# Tuning a nanobody against a DUF4911 domain

A binding site that mixes greasy and charged side chains poses an awkward chemical problem. Burying the greasy ones is favorable, but any charge buried alongside them loses its water and needs a partner in return. The DUF4911 domain-containing protein from a Thermoproteota archaeon presented such a surface, built mostly from β-strands. All structures and binding effects described here were predicted by computer, and none was measured.

Target sequence: MSKRSSFVFPWMREKLYREIRDLGLYVRMHGYEYLIADDRRIVALLFLEPWIDKAELRVLVPEGELVEKVLSKIRLLDQHLNVEVIYLPPIEAT

Starting nanobody: QVQLQESGGGLVQAGGSLRLSCAASGSISSRNLMGWYRQAPGKQREFVAISLGKITYYAGSVKGRFTISRDNAKNTVYLQMNSLEPEDTAVYYCNVNRRSENYWGQGTQVTVSA

In silico complex, binder last:
Amino acid sequence: MSKRSSFVFPWMREKLYREIRDLGLYVRMHGYEYLIADDRRIVALLFLEPWIDKAELRVLVPEGELVEKVLSKIRLLDQHLNVEVIYLPPIEAT
Amino acid sequence: QVQLQESGGGLVQAGGSLRLSCAASGSISSRNLMGWYRQAPGKQREFVAISLGKITYYAGSVKGRFTISRDNAKNTVYLQMNSLEPEDTAVYYCNVNRRSENYWGQGTQVTVSA
Repeated sequence: MSKRSSFVFPWMREKLYREIRDLGLYVRMHGYEYLIADDRRIVALLFLEPWIDKAELRVLVPEGELVEKVLSKIRLLDQHLNVEVIYLPPIEAT
Repeated sequence: QVQLQESGGGLVQAGGSLRLSCAASGSISSRNLMGWYRQAPGKQREFVAISLGKITYYAGSVKGRFTISRDNAKNTVYLQMNSLEPEDTAVYYCNVNRRSENYWGQGTQVTVSA
């Protein structure tokens, strides 16, 4: 498709911030970048590249259900965004 | 490959200050999550402070006392620790998270005596 992602618009990025926060997560947002945390851990990093219809979600926790909830919120606001999910080792006690 | 070297740890009295440094030997971009974590004996490693581009985020126990900053020209991240308390005693680790890679330093000991 030739259309750009909905996330080229600041109000759509703000809406995504609110949707993720509504999952009970702490979210910090600047521009096209989101830091997503819970009360103890950094859960994920989201990098939007809406001009090329892409995003990267770096997952820092093992819980797949939480990742799927975040992905569902992204899909809610842009059904066709190409999201690459990258799993990294948890930043937890060893 | 990114190699991380922490410095600035040591022994300090309660109420004192320390500044930790973490120098990265490789290329670091604004998409790299950089930060500080700590582990006290018998406890799990916990995040302390992190920086992602213009975003900063602090653990509740250090908010208002610790400040993360970075010097892009030197590929270095700092942790200014003020009003130190004995419960801040831990090994402090620098972390850099890249797209598919996660790098840790060897750690620097911070000990806060009463």

Numbering runs sequentially along each chain and follows no antibody scheme. In the starting model, the binder's CDR2 loop lay across target residues including His30, Leu35 and Phe47, while CDR1 and CDR3 reached charged ones including Glu49, Glu56 and Arg58. A script chose the mutations, and each round was built on, and compared with, the running best.

## Round 1: Asn97→Leu

Asn97→Leu in the binder's CDR3 left predicted affinity about the same. The asparagine had hydrogen-bonded to the target's Arg58, whereas leucine packed against the target's Leu60 and Leu88. Trading a polar contact for hydrophobic ones apparently broke even, and the starting design remained the running best.

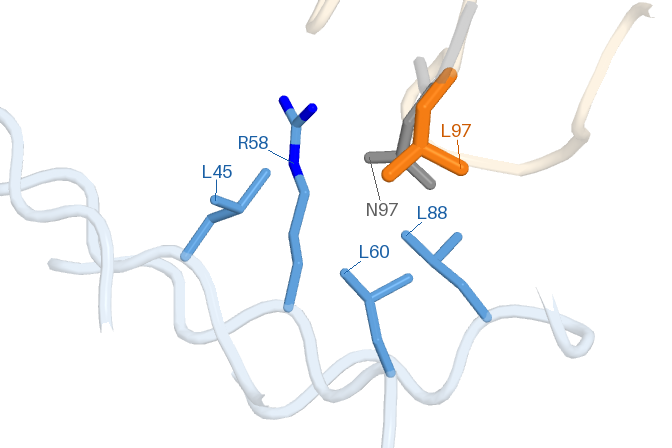
Asn97→Leu near the target's Leu45, Arg58, Leu60 and Leu88, with the old side chain gray, the new one orange and target residues blue. Each close-up shows one of several predicted models, with close polar atoms joined by dashes; the description keeps to bonds found in a majority of the models.

## Round 2: Ser100→Lys and Asn102→Ser

Together, these CDR3 mutations gave higher predicted affinity and became the running best. Lys100, like the serine before it, only brushed the target's Ile86 and Leu88. Asn102 had grazed the target's Pro89 and Ile91, and the smaller serine settled against Pro89.

Nearby, the binder's Arg99 gained packing against target Arg58, while binder Asn97 lost its hydrogen bond to that residue. The loop may have reseated slightly, but neither mutation could be credited alone.

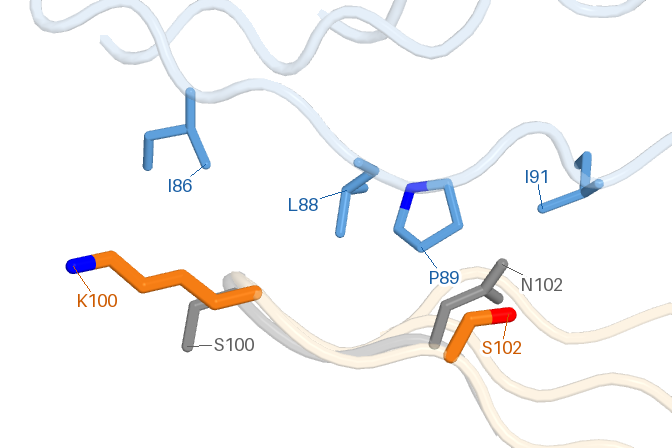
Ser100→Lys and Asn102→Ser beside the target's Ile86, Leu88, Pro89 and Ile91.

## Round 3: Leu52→Phe and Ile55→Phe

With both CDR2 mutations, predicted affinity was far lower, and the pair was dropped. Each ring kept its predecessor's partners on the target: Leu45 and Phe47 for position 52, and Arg28, Met29, His30, Glu33, Tyr34 and Leu35 for position 55.

Their neighbors lost ground, however. The binder's Ile50 left target Leu35, its Tyr57 left target Ala37, and its Thr56 lost a backbone hydrogen bond to target Arg28. The added bulk may have pried the loop away.

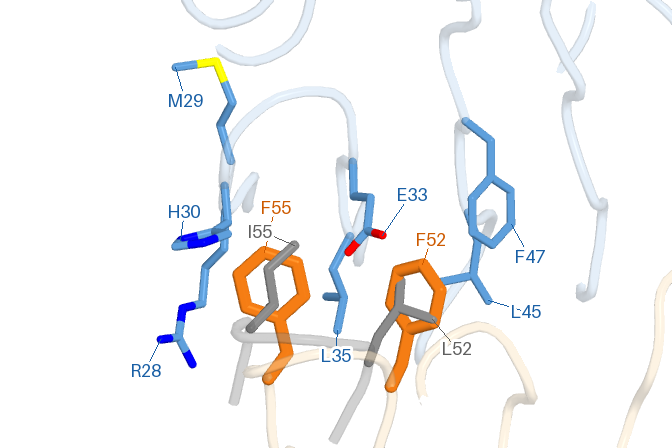
Leu52→Phe and Ile55→Phe with target residues including Arg28, His30, Leu35, Leu45 and Phe47.

## Round 4: Arg99→Lys

Predicted affinity was lower with Arg99→Lys in CDR3, so arginine stayed. It had formed salt bridges with the target's Glu56 and Glu84 and packed against Glu56, Arg58 and Ile86. Lysine kept all of this except the Arg58 contact. Arginine's broad, flat guanidinium group probably spans the carboxylates better than lysine's compact ammonium group.

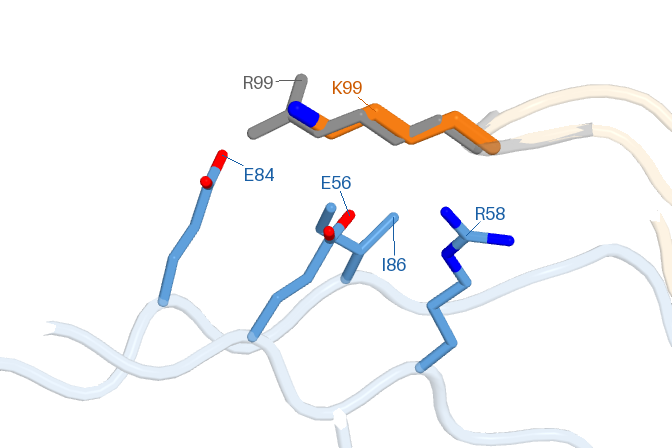
Arg99→Lys among the target's Glu56, Arg58, Glu84 and Ile86.

## Round 5: Arg99→Tyr

Arg99→Tyr made predicted affinity far lower and was discarded. The salt bridges to the target's Glu56 and Glu84 vanished, and the ring merely skimmed Arg58, Ile86 and Leu88. The binder's Ile55 also lost contact with target Tyr34. Leaving the glutamates without a positive partner was the likely cost.

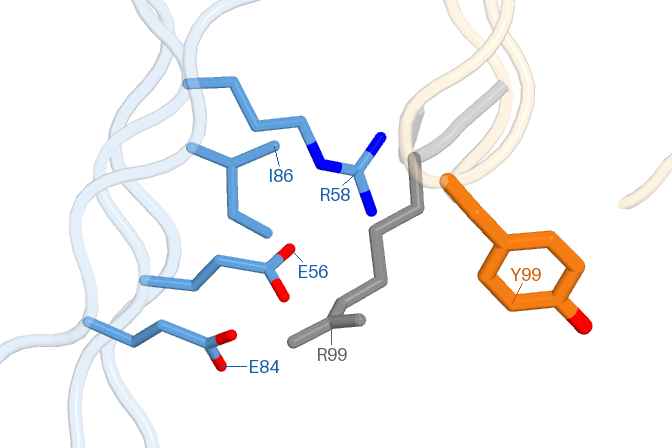
Arg99→Tyr with the target's Glu56, Arg58, Glu84 and Ile86.

## Round 6: Asn97→Asp

Far lower predicted affinity followed Asn97→Asp, which was not kept. Asparagine had only lightly touched the target's Arg58, Leu88 and Ile91, and the mutant yielded no reliable binding pose to inspect. Aspartate might seem a natural partner for Arg58, but stripping water from a carboxylate beside hydrophobic residues may have cost more than any pairing could repay.

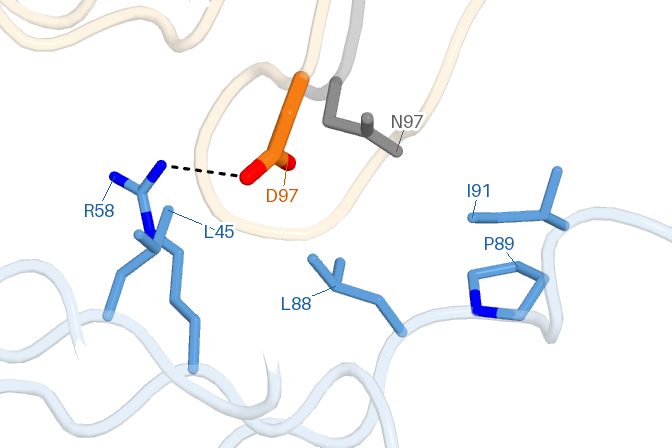
Asn97→Asp near the target's Leu45, Arg58, Leu88, Pro89 and Ile91.

## Round 7: Leu52→Ile and Arg99→Lys

This CDR2 and CDR3 combination had lower predicted affinity and was set aside. Ile52 met the target's Leu45 and Phe47 just as leucine had. Lys99 held on to the target's Glu56 and Ile86 but lost the salt bridge to Glu84.

Elsewhere, the binder's Arg31 and Lys54 gained polar contacts, while its Ile55, Tyr57 and Trp104 shed some packing. Since Lys99 alone had already lowered predicted affinity, the effect of Ile52 remained unclear.

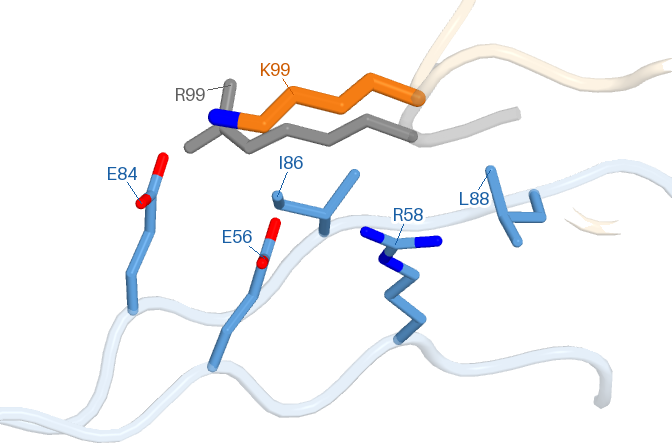
Arg99→Lys beside the target's Glu56, Arg58, Glu84, Ile86 and Leu88.

## Round 8: Lys100→Arg

Lys100→Arg in CDR3 made no appreciable difference to predicted affinity, and lysine was retained. Where lysine had hardly reached the target, arginine formed a salt bridge with target Glu84 and packed against Ile86. Meanwhile, the binder's Arg31 lost packing against target Glu49. The new bridge may have added little because binder Arg99 already engaged Glu84.

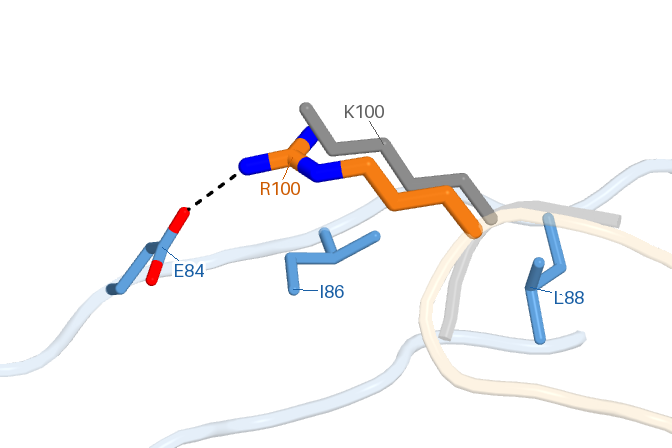
Lys100→Arg near the target's Glu84, Ile86 and Leu88.

## Round 9: Asn97→Leu and Arg99→Lys

Predicted affinity was essentially unchanged by this pair, so the running best stood. Leu97 replaced asparagine's glancing contacts with packing against the target's Leu60 and Leu88. Lys99 preserved arginine's salt bridges and packing, though the binder's Ser102 slipped off target Pro89. Given that Lys99 alone had been unfavorable, the leucine may have compensated for it.

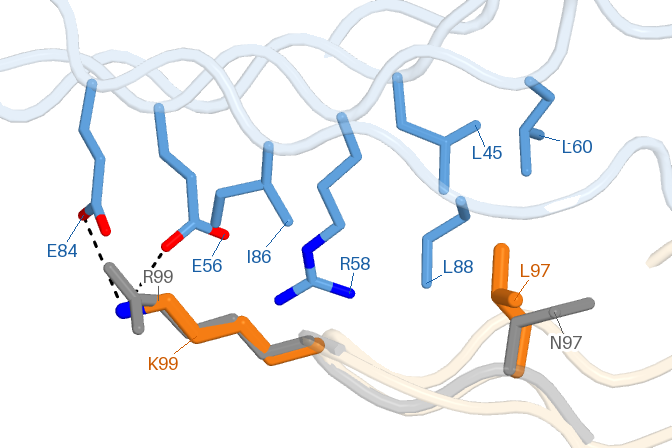
Asn97→Leu and Arg99→Lys with target residues including Glu56, Arg58, Leu60, Glu84 and Leu88.

## Round 10: Ile55→Arg

Ile55→Arg in CDR2 sent predicted affinity far lower and was rejected. Isoleucine had nestled among the target's Arg28, Met29, His30, Glu33, Tyr34 and Leu35. With arginine, no trustworthy model of the complex emerged. A long, charged side chain plausibly fitted this snug spot poorly, particularly beside the positive Arg28.

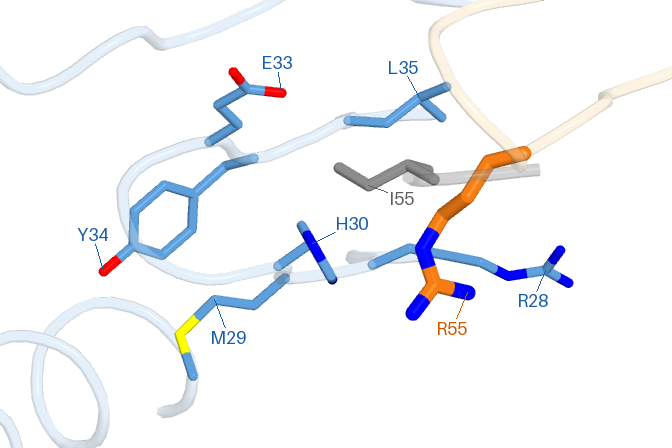
Ile55→Arg amid the target's Arg28, Met29, His30, Glu33, Tyr34 and Leu35.

## Round 11: Arg99→Phe

With Arg99→Phe, predicted affinity was far lower, and the running best did not change. The ring made only faint contact with the target's Ile86 and Leu88 and offered nothing in place of the salt bridges to Glu56 and Glu84. As with tyrosine, aromatic surface seemed a poor substitute for charge.

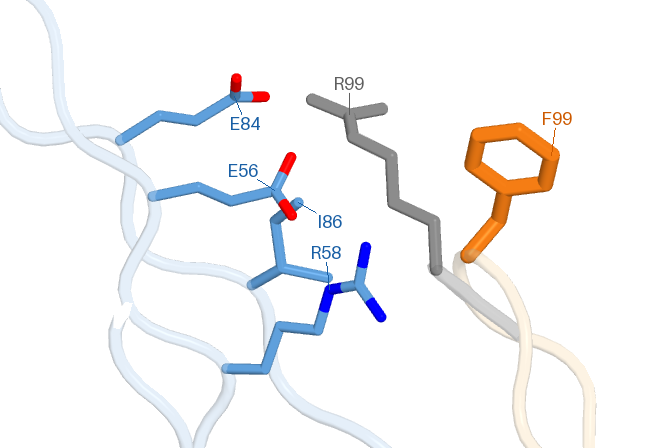
Arg99→Phe beside the target's Glu56, Arg58, Glu84 and Ile86.

## Round 12: Thr56→Val

Thr56→Val in CDR2 left predicted affinity roughly level and was not adopted. Threonine's backbone hydrogen bond to the target's Arg28 gave way to a slight touch, and the binder's Arg31 lost packing against target Glu49. Valine has nearly the same shape as threonine, so the result suggested that neither the hydroxyl nor that bond was critical.

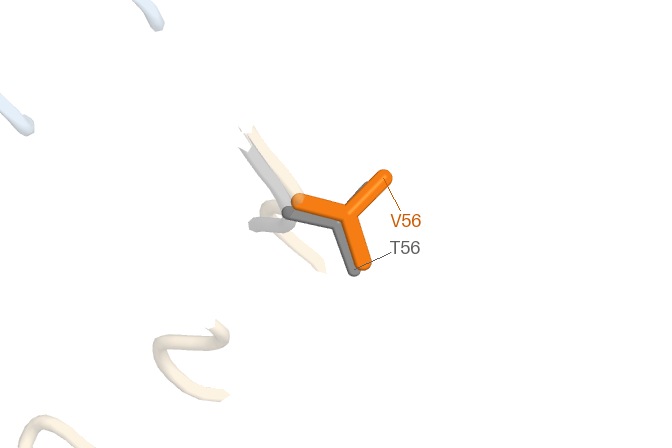
Thr56→Val, with no target residue close enough to be drawn.

## Round 13: Arg98→Thr

Predicted affinity was higher with Arg98→Thr in CDR3, making this the new running best. Both side chains sat at the fringe of the target's Arg58 and Leu88. The binder's Arg99 even lost packing against target Arg58, as did its Ser102 against target Pro89, so the contacts did not explain the gain. Removing a positive charge near Arg58 may have eased repulsion.

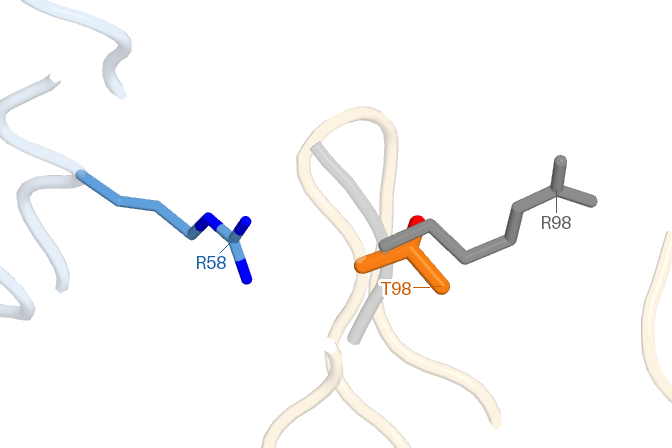
Arg98→Thr near the target's Arg58.

## Round 14: Leu52→Phe

On its own, Leu52→Phe produced far lower predicted affinity and was dropped. The ring kept leucine's contacts with the target's Leu45 and Phe47 and also reached Glu33, while the binder's framework Phe47 gained contact with target Ile42. These additions did not account for the decline. The ring may have been too large for the space, or may have crowded the carboxylate of Glu33.

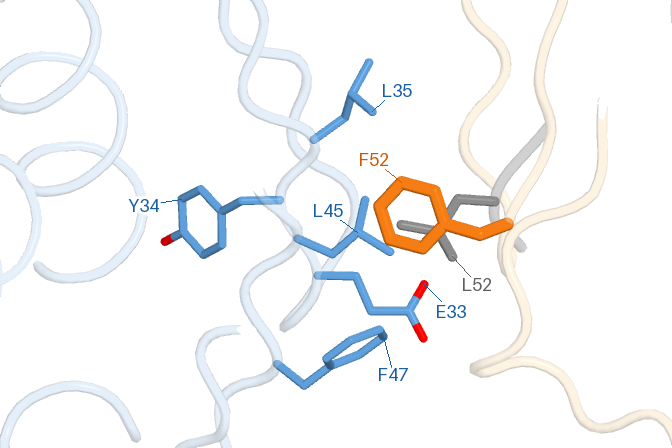
Leu52→Phe with the target's Glu33, Tyr34, Leu35, Leu45 and Phe47.

## Round 15: Ile55→Phe

Ile55→Phe alone also gave far lower predicted affinity, so isoleucine stayed. The ring still touched the target's Arg28, Tyr34 and Leu35 but lost Met29, His30 and Glu33, suggesting a poorer match in shape. New packing by the binder's Asn97 and Ser102, against target Leu88 and Pro89 respectively, did not rescue it. Each phenylalanine from round 3 was thus unfavorable by itself.

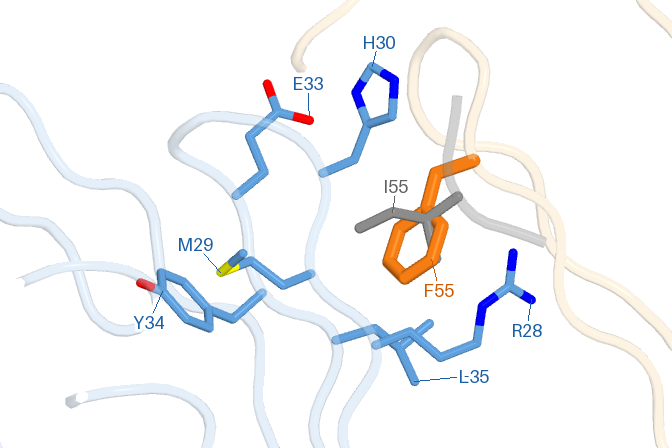
Ile55→Phe among the target's Arg28, Met29, His30, Glu33, Tyr34 and Leu35.

## Round 16: Arg99→Tyr

Now combined with Thr98, Arg99→Tyr again made predicted affinity far lower and was discarded. This time the ring packed against the target's Glu56 and Ile86, as arginine had, and hydrogen-bonded to Glu84. Even with these contacts, a neutral side chain apparently could not replace the salt bridges.

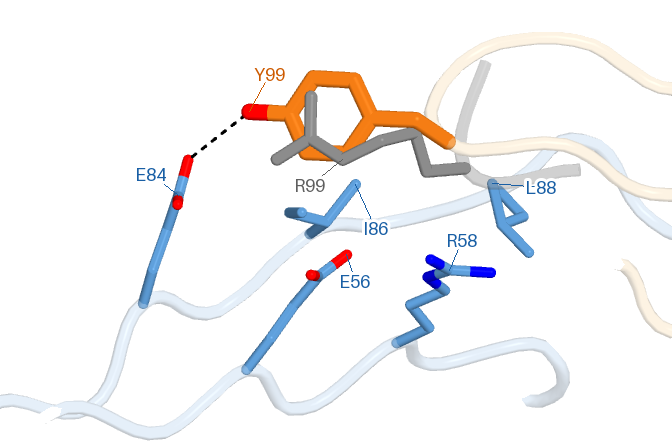
Arg99→Tyr with the target's Glu56, Arg58, Glu84, Ile86 and Leu88.

## Round 17: Gly53→Ser

Gly53→Ser in CDR2 brought higher predicted affinity and was carried forward. Glycine had scarcely met the target's Glu33, whereas serine hydrogen-bonded to it. The binder's CDR1 also gained contacts, with Arg31 forming a salt bridge to target Glu56 and Leu33 packing against target Ile42. Serine probably supplied a polar partner with little bulk, and it may have stiffened the loop too.

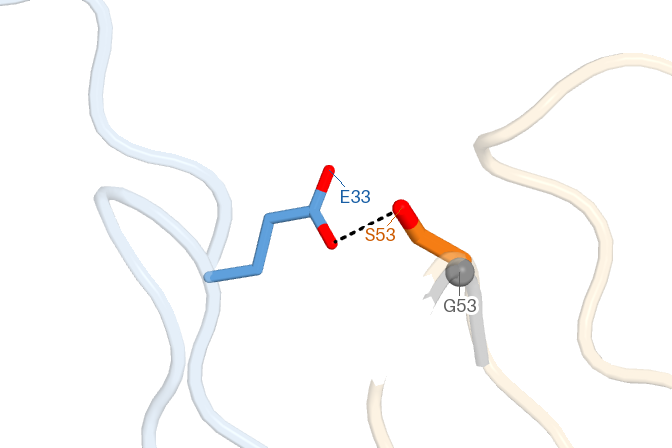
Gly53→Ser beside the target's Glu33.

## Round 18: Arg99→Gln

Predicted affinity was far lower with Arg99→Gln, and arginine was kept. Glutamine hydrogen-bonded to the target's Glu56 and packed against it and Ile86, but the salt bridges to Glu56 and Glu84 were gone. Polarity without positive charge seemed insufficient here.

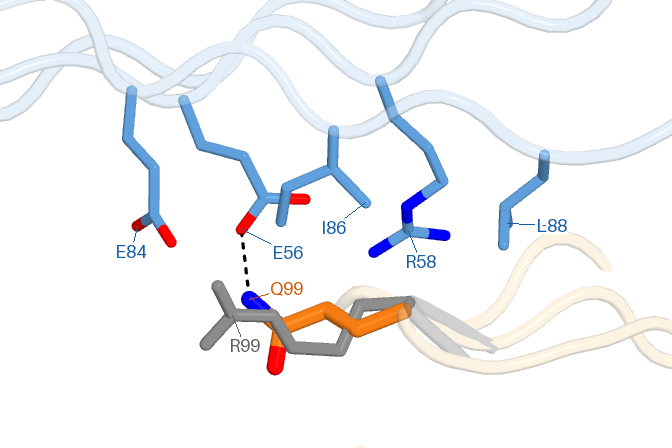
Arg99→Gln near the target's Glu56, Arg58, Glu84, Ile86 and Leu88.

## The resulting design

The best design overall came from round 17 and carried Gly53→Ser, Arg98→Thr, Ser100→Lys and Asn102→Ser. Its predicted affinity was far higher than the starting nanobody's, and its interface was modelled with confidence.

Final sequence: QVQLQESGGGLVQAGGSLRLSCAASGSISSRNLMGWYRQAPGKQREFVAISLSKITYYAGSVKGRFTISRDNAKNTVYLQMNSLEPEDTAVYYCNVNTRKESYWGQGTQVTVSA

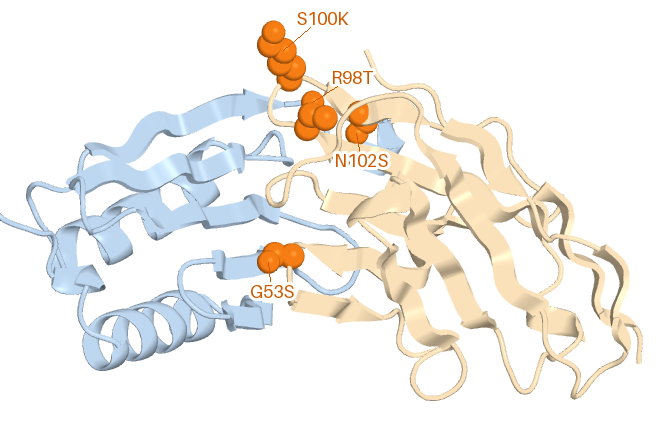
The whole final complex, with the target pale blue, the binder pale orange and side chains that differ from the start shown as orange spheres.

## What this target wants from a binder

The predictions favored a positive charge at binder position 99, preferably arginine, facing the target's Glu56 and Glu84. Lysine held level only alongside Leu97, and every neutral replacement tried gave far lower predicted affinity.

In CDR2, they favored medium-sized aliphatic side chains: Leu52 against the target's Leu45 and Phe47, and Ile55 in the patch around the target's His30 and Leu35. Between them, a small hydrogen-bond donor at position 53 suited target Glu33. In CDR3, threonine was preferred to arginine at 98, and Lys100 with Ser102 was favored as a pair.

Other modelled supports were never mutated, so their preferences remained untested. These included the binder's Arg31 on target Glu49 and Glu56, its Leu33, Ile50 and Tyr57 around target Ile42, and its framework Tyr37 and Trp104 on target Ile91.

The predictions argued for avoiding phenylalanine at binder positions 52 and 55, arginine at 55, aspartate at 97 and any loss of the charge at 99.